# Substitutions in a nanobody against an archaeal PepSY protein

A tyrosine in a target loop sits at the centre of this site, surrounded by side chains from all three CDRs, the nanobody's binding loops. The target is a PepSY domain-containing protein from Archaea, possibly just one domain of it. All structures and substitution effects here are computed, not measured.

Target: MPLQVVTPVRVRKLNFEEIKKRVGEHLKNVFGVEEFKITFAKQEEEVWRVNVEFKERDGAIEMPSTAQLSVDIRTGEIKELRKGYSWGF

Starting nanobody: EVQLVESGGGLVQPGRSLTLSCAASGFTVSNSWMGWYRQAPGKQRELVAAIVGGYPNYADSVKGRFTISRDNAKNSIYLQMNSLRPEDTALYYCARKVPTYGGRDYYYWGQGTQVTVSS

Numbering runs sequentially along each chain and follows no antibody scheme, making that target tyrosine Y85. Each variant is built from and compared with the reference, the best design so far.

## V98->M

Q: The binder's V98, in CDR3, only grazes target Y85. What does a longer methionine do here?

A: Computed binding goes down, and the starting design remains the reference. The variant cannot be placed reliably on the target, so its contacts are unknown. This position may have little room for a larger side chain.

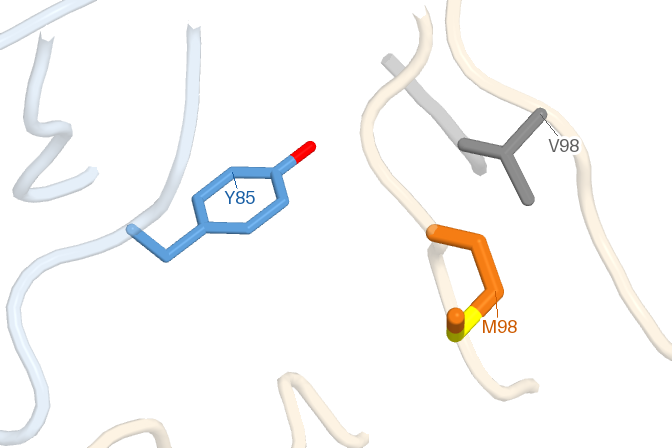
V98->M beside target Y85, with the old side chain in gray, the new one in orange and the target in blue. Only one of the repeated predictions is pictured each time, with dashes for its possible hydrogen bonds; the text goes by what most predictions agree on, which may be fewer bonds.

## D105->Y

Q: In CDR3, D105 forms a salt bridge with target K83 and a hydrogen bond to target Y85, but lies near the target's similarly charged E56. How does tyrosine compare?

A: Predicted affinity is lower, so D105 stays. No dependable binding geometry emerges. The salt bridge and hydrogen bond are probably worth more than any relief from repulsion by E56.

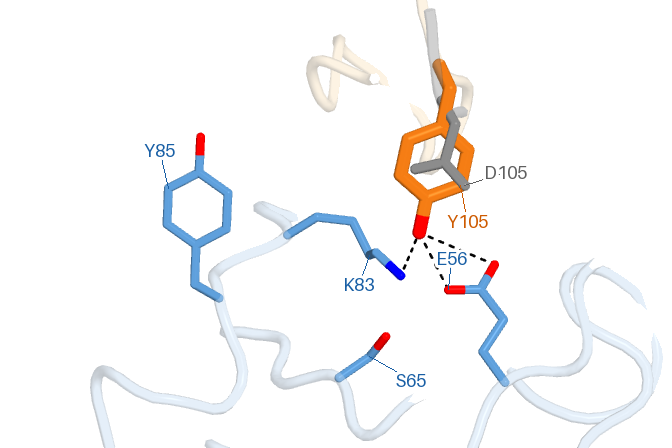
D105->Y with target E56, S65, K83 and Y85.

## W33->Y

Q: W33 of CDR1 rests against target M63 and Y85. What follows from a smaller aromatic ring?

A: The substitution is predicted to impair binding and is dropped. The tyrosine's contacts are uncertain, but tryptophan's broader ring system plausibly covers the methionine and aromatic surfaces more fully.

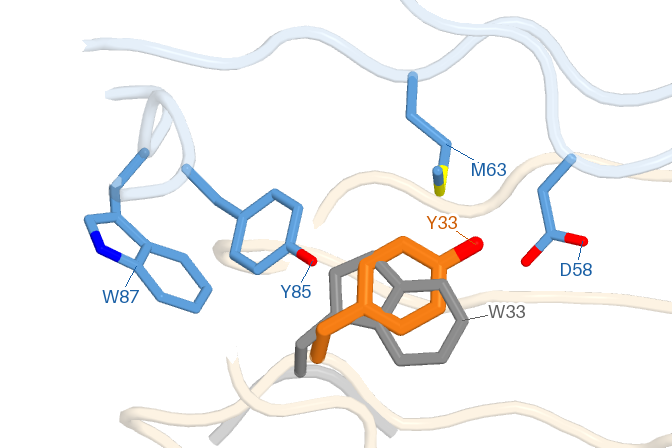
W33->Y with target D58, M63, Y85 and W87.

## D105->F

Q: What happens when the binder's D105, the polar partner of target K83 and Y85, becomes phenylalanine?

A: This variant underperforms in silico and is set aside, with no trustworthy placement on the target. Both aromatic replacements remove a charge and add bulk, suggesting that a compact acid suits the spot beside K83.

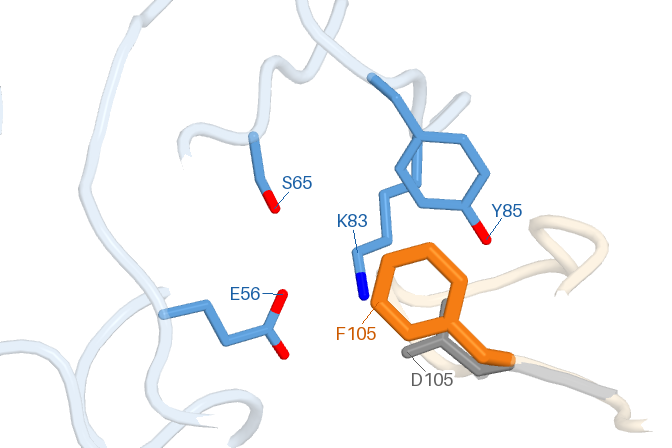
D105->F laid onto the reference's pose, with target E56, S65, K83 and Y85.

## K97->N + V98->L

Q: In CDR3, K97 makes a salt bridge with target D58 and lies against target Y85, which V98 brushes. What is the effect of asparagine and leucine together?

A: Predicted affinity falls, and neither substitution is kept. The modelled complex is too uncertain to read. Asparagine lacks lysine's reach and charge, while leucine adds bulk, so either or both could be responsible.

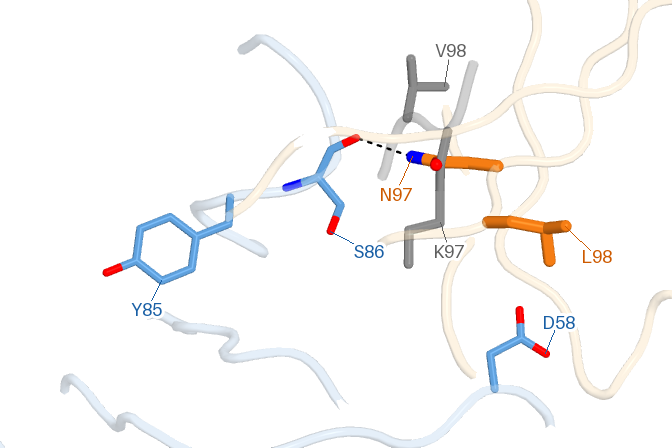
K97->N + V98->L with target D58, Y85 and S86.

## P99->Q

Q: P99 of CDR3 nestles against target K83 and Y85. How does a flexible, polar glutamine fare?

A: Computed binding goes down, so proline remains. Glutamine's contacts cannot be assigned with confidence. Proline may supply both a compact contact surface and a backbone restraint that shapes the loop.

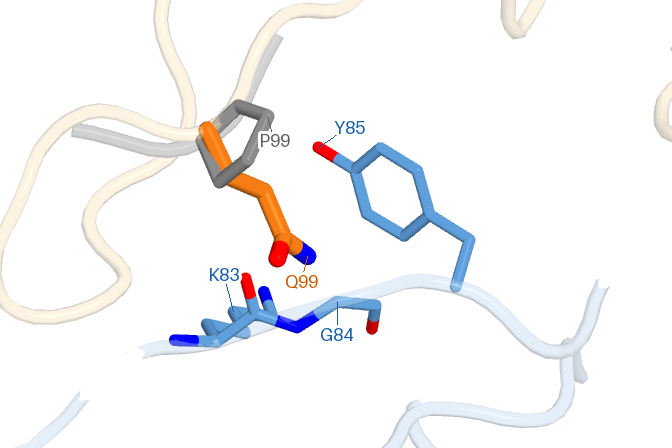
P99->Q laid onto the reference's pose, with target K83, G84 and Y85.

## S32->F

Q: S32 in CDR1 has no consistent contact with the target. What comes of placing phenylalanine there?

A: Predicted affinity is lower, and serine is retained. There is no reliable bound arrangement to explain why. One possibility is that the large ring disturbs CDR1 next to the binder's W33.

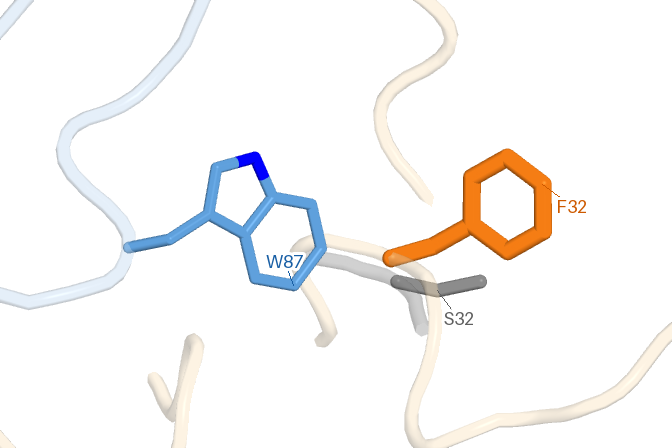
S32->F laid onto the reference's pose, with target W87.

## Y58->S

Q: Y58 of CDR2 makes only glancing contact with target I61. What happens when it shrinks to serine?

A: Computed binding goes up, and this variant becomes the reference. S58 still just brushes I61. Elsewhere, binder Y37 loses its hydrogen bond to target D58, and binder N57 no longer rests on target M63. These contact changes do not explain the gain.

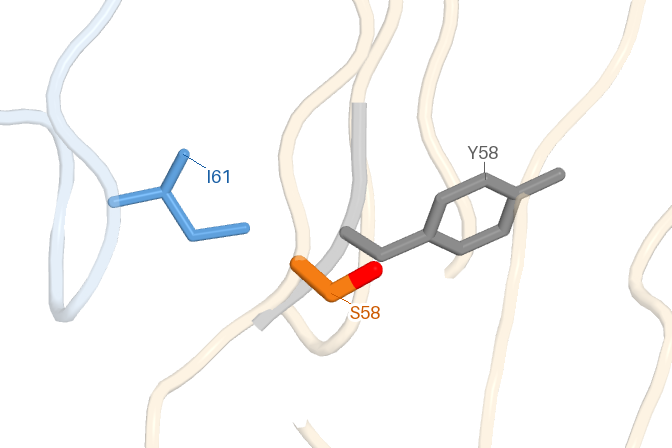
Y58->S with target I61.

## V98->A

Q: The binder's V98 still skims target Y85. How does the smaller alanine compare?

A: Predicted affinity is about the same, so the reference keeps valine. A98 makes the same light contact. Together with the methionine and leucine variants, this suggests that the position tolerates shrinking better than growing.

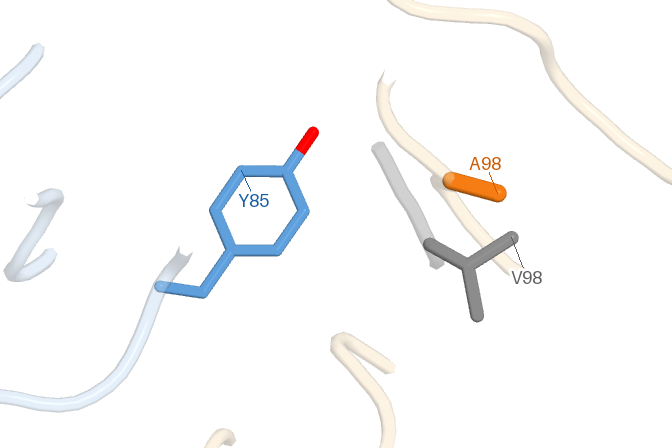
V98->A with target Y85.

## P99->W

Q: What does a large tryptophan do in place of the binder's P99, which lies against target K83 and Y85?

A: It is predicted to impair binding and is not carried forward. How the variant would sit on the target is unclear. Since polar and aromatic replacements both fall short, proline's small size or rigidity is probably what counts.

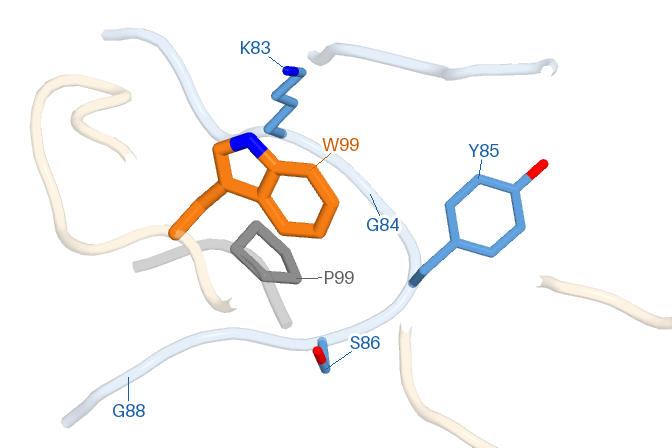
P99->W with target K83, G84, Y85, S86 and G88.

## P56->I

Q: P56 in CDR2 makes no lasting contact with the target. What is the effect of isoleucine?

A: Predicted affinity rises sharply, and P56->I joins Y58->S in the reference. I56 also stays clear of steady contact. At target D58, the hydrogen bond from binder Y37 returns while the salt bridge from binder K97 disappears. The benefit is probably indirect: removing proline's backbone restraint may let CDR2 settle more favorably.

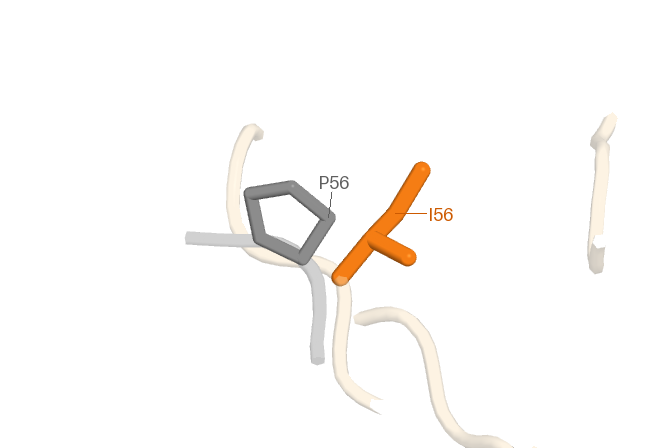
P56->I, with no target residue near enough to draw.

## R104->Y

Q: R104 of CDR3 has no regular partner on the target. What follows from exchanging its positive charge for a tyrosine ring?

A: Computed binding is essentially unchanged, and the reference stands. Y104 finds no regular partner either, which may be why the exchange matters little here.

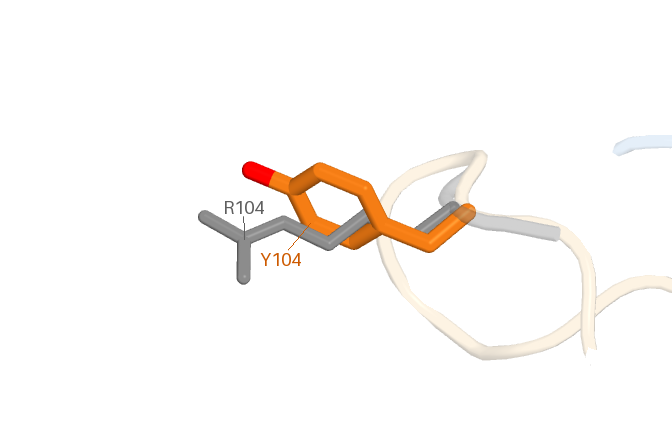
R104->Y, with no target residue within drawing range.

## T28->A

Q: T28 in CDR1 does not consistently touch the target. How does alanine fare?

A: Predicted affinity holds roughly level, so threonine stays. A28 is likewise unengaged, suggesting that the threonine hydroxyl contributes little to this interface.

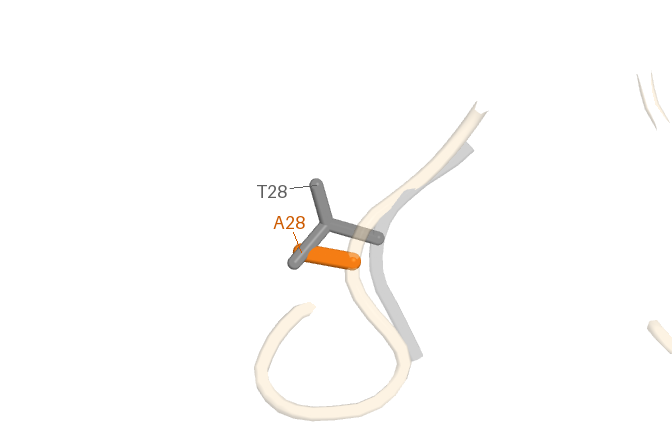
T28->A, with no target residue close enough to show.

## S30->I

Q: S30, also in CDR1, lacks a stable target contact. What does a branched, hydrophobic isoleucine do?

A: The variant roughly matches the reference in silico and is not adopted. I30 gains no stable contact, so the added nonpolar surface presumably has nothing on the target to cover.

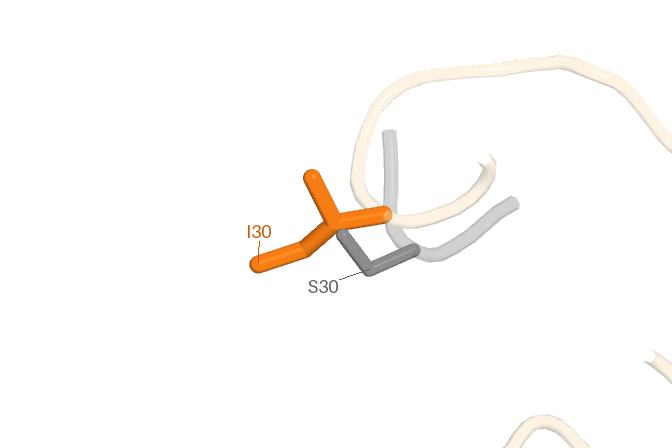
S30->I, with no target residue near enough to appear.

## V98->A + R104->Y

Q: In CDR3, V98 lightly touches target Y85, and R104 has no steady partner. What happens when alanine and tyrosine replace them together?

A: The pair is predicted to improve binding, and both substitutions enter the reference. A98 still grazes Y85, and Y104 now brushes target K83. The larger changes lie between them: binder T100 gains a backbone-to-backbone hydrogen bond with K83, binder Y101 settles against target R82, and binder P99 loses its packing with K83.

CDR3 appears to shift into closer pairing with this target strand. Each substitution is neutral alone, which suggests cooperation, although the lone V98->A variant lacks P56->I and is therefore an imperfect comparison.

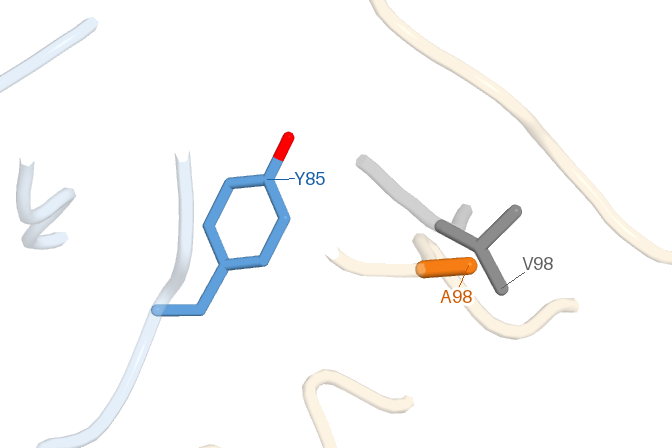
The V98->A substitution of this pair, with target Y85.

## G102->F

Q: G102 of CDR3 shares a backbone-to-backbone hydrogen bond with target L81. What is the effect of phenylalanine?

A: Predicted affinity falls steeply, so glycine stays. F102 keeps the backbone bond, and binder Y107 gains a hydrogen bond to target D58, so the contacts do not account for the drop. Glycine may allow a backbone shape or close approach that a bulky residue strains.

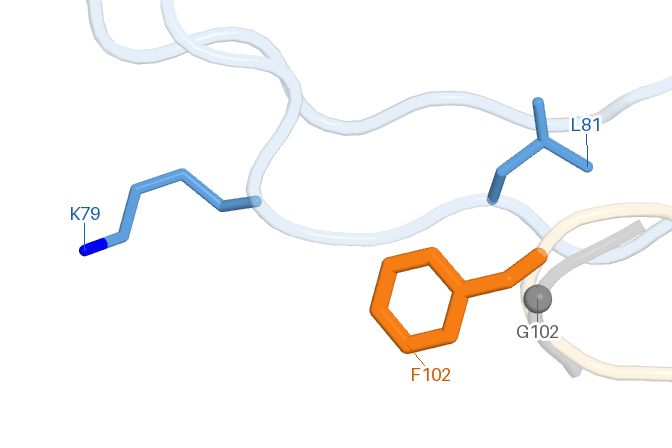
G102->F with target K79 and L81.

## The resulting design

The best design carries P56->I + Y58->S + V98->A + R104->Y. It far outperforms the starting nanobody in silico, and its interface is predicted with confidence.

Final nanobody: EVQLVESGGGLVQPGRSLTLSCAASGFTVSNSWMGWYRQAPGKQRELVAAIVGGYINSADSVKGRFTISRDNAKNSIYLQMNSLRPEDTALYYCARKAPTYGGYDYYYWGQGTQVTVSS

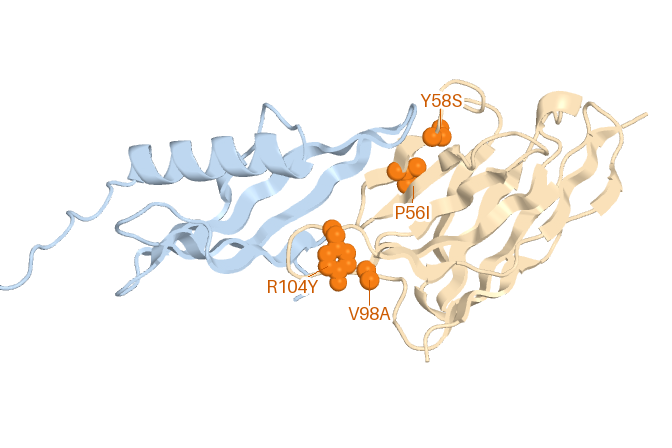
The whole final complex, with the target in pale blue, the binder in pale orange and the side chains that differ from the start as orange spheres.

## What this target wants from a binder

The predictions favor surrounding target Y85 with the binder's broad aromatic W33, hydrophobic V52 and long-chained K97. They also favor a small acid at binder position 105, which hydrogen-bonds to Y85 and pairs with target K83.

Target I61, M63 and P64 offer a nonpolar patch, covered in the model by framework L47 and by A50, V52, Y55 and A59 of CDR2. Binder N57 lies against I61 and hydrogen-bonds to the backbone of target E62, while framework Y37 supplies a hydroxyl for target D58.

Along the target strand from L81 to K83, the favored binder pairs backbones through T100 and G102 and lays aromatic Y101 against target R82. The predicted gains come from positions with little direct contact, probably through loop shape: isoleucine at binder position 56, serine at 58, and alanine at 98 together with tyrosine at 104.

In the binder, the predictions argue against aromatics at 105, added bulk at 32, 98 or 102, a smaller ring at 33, and replacing P99 with a larger side chain.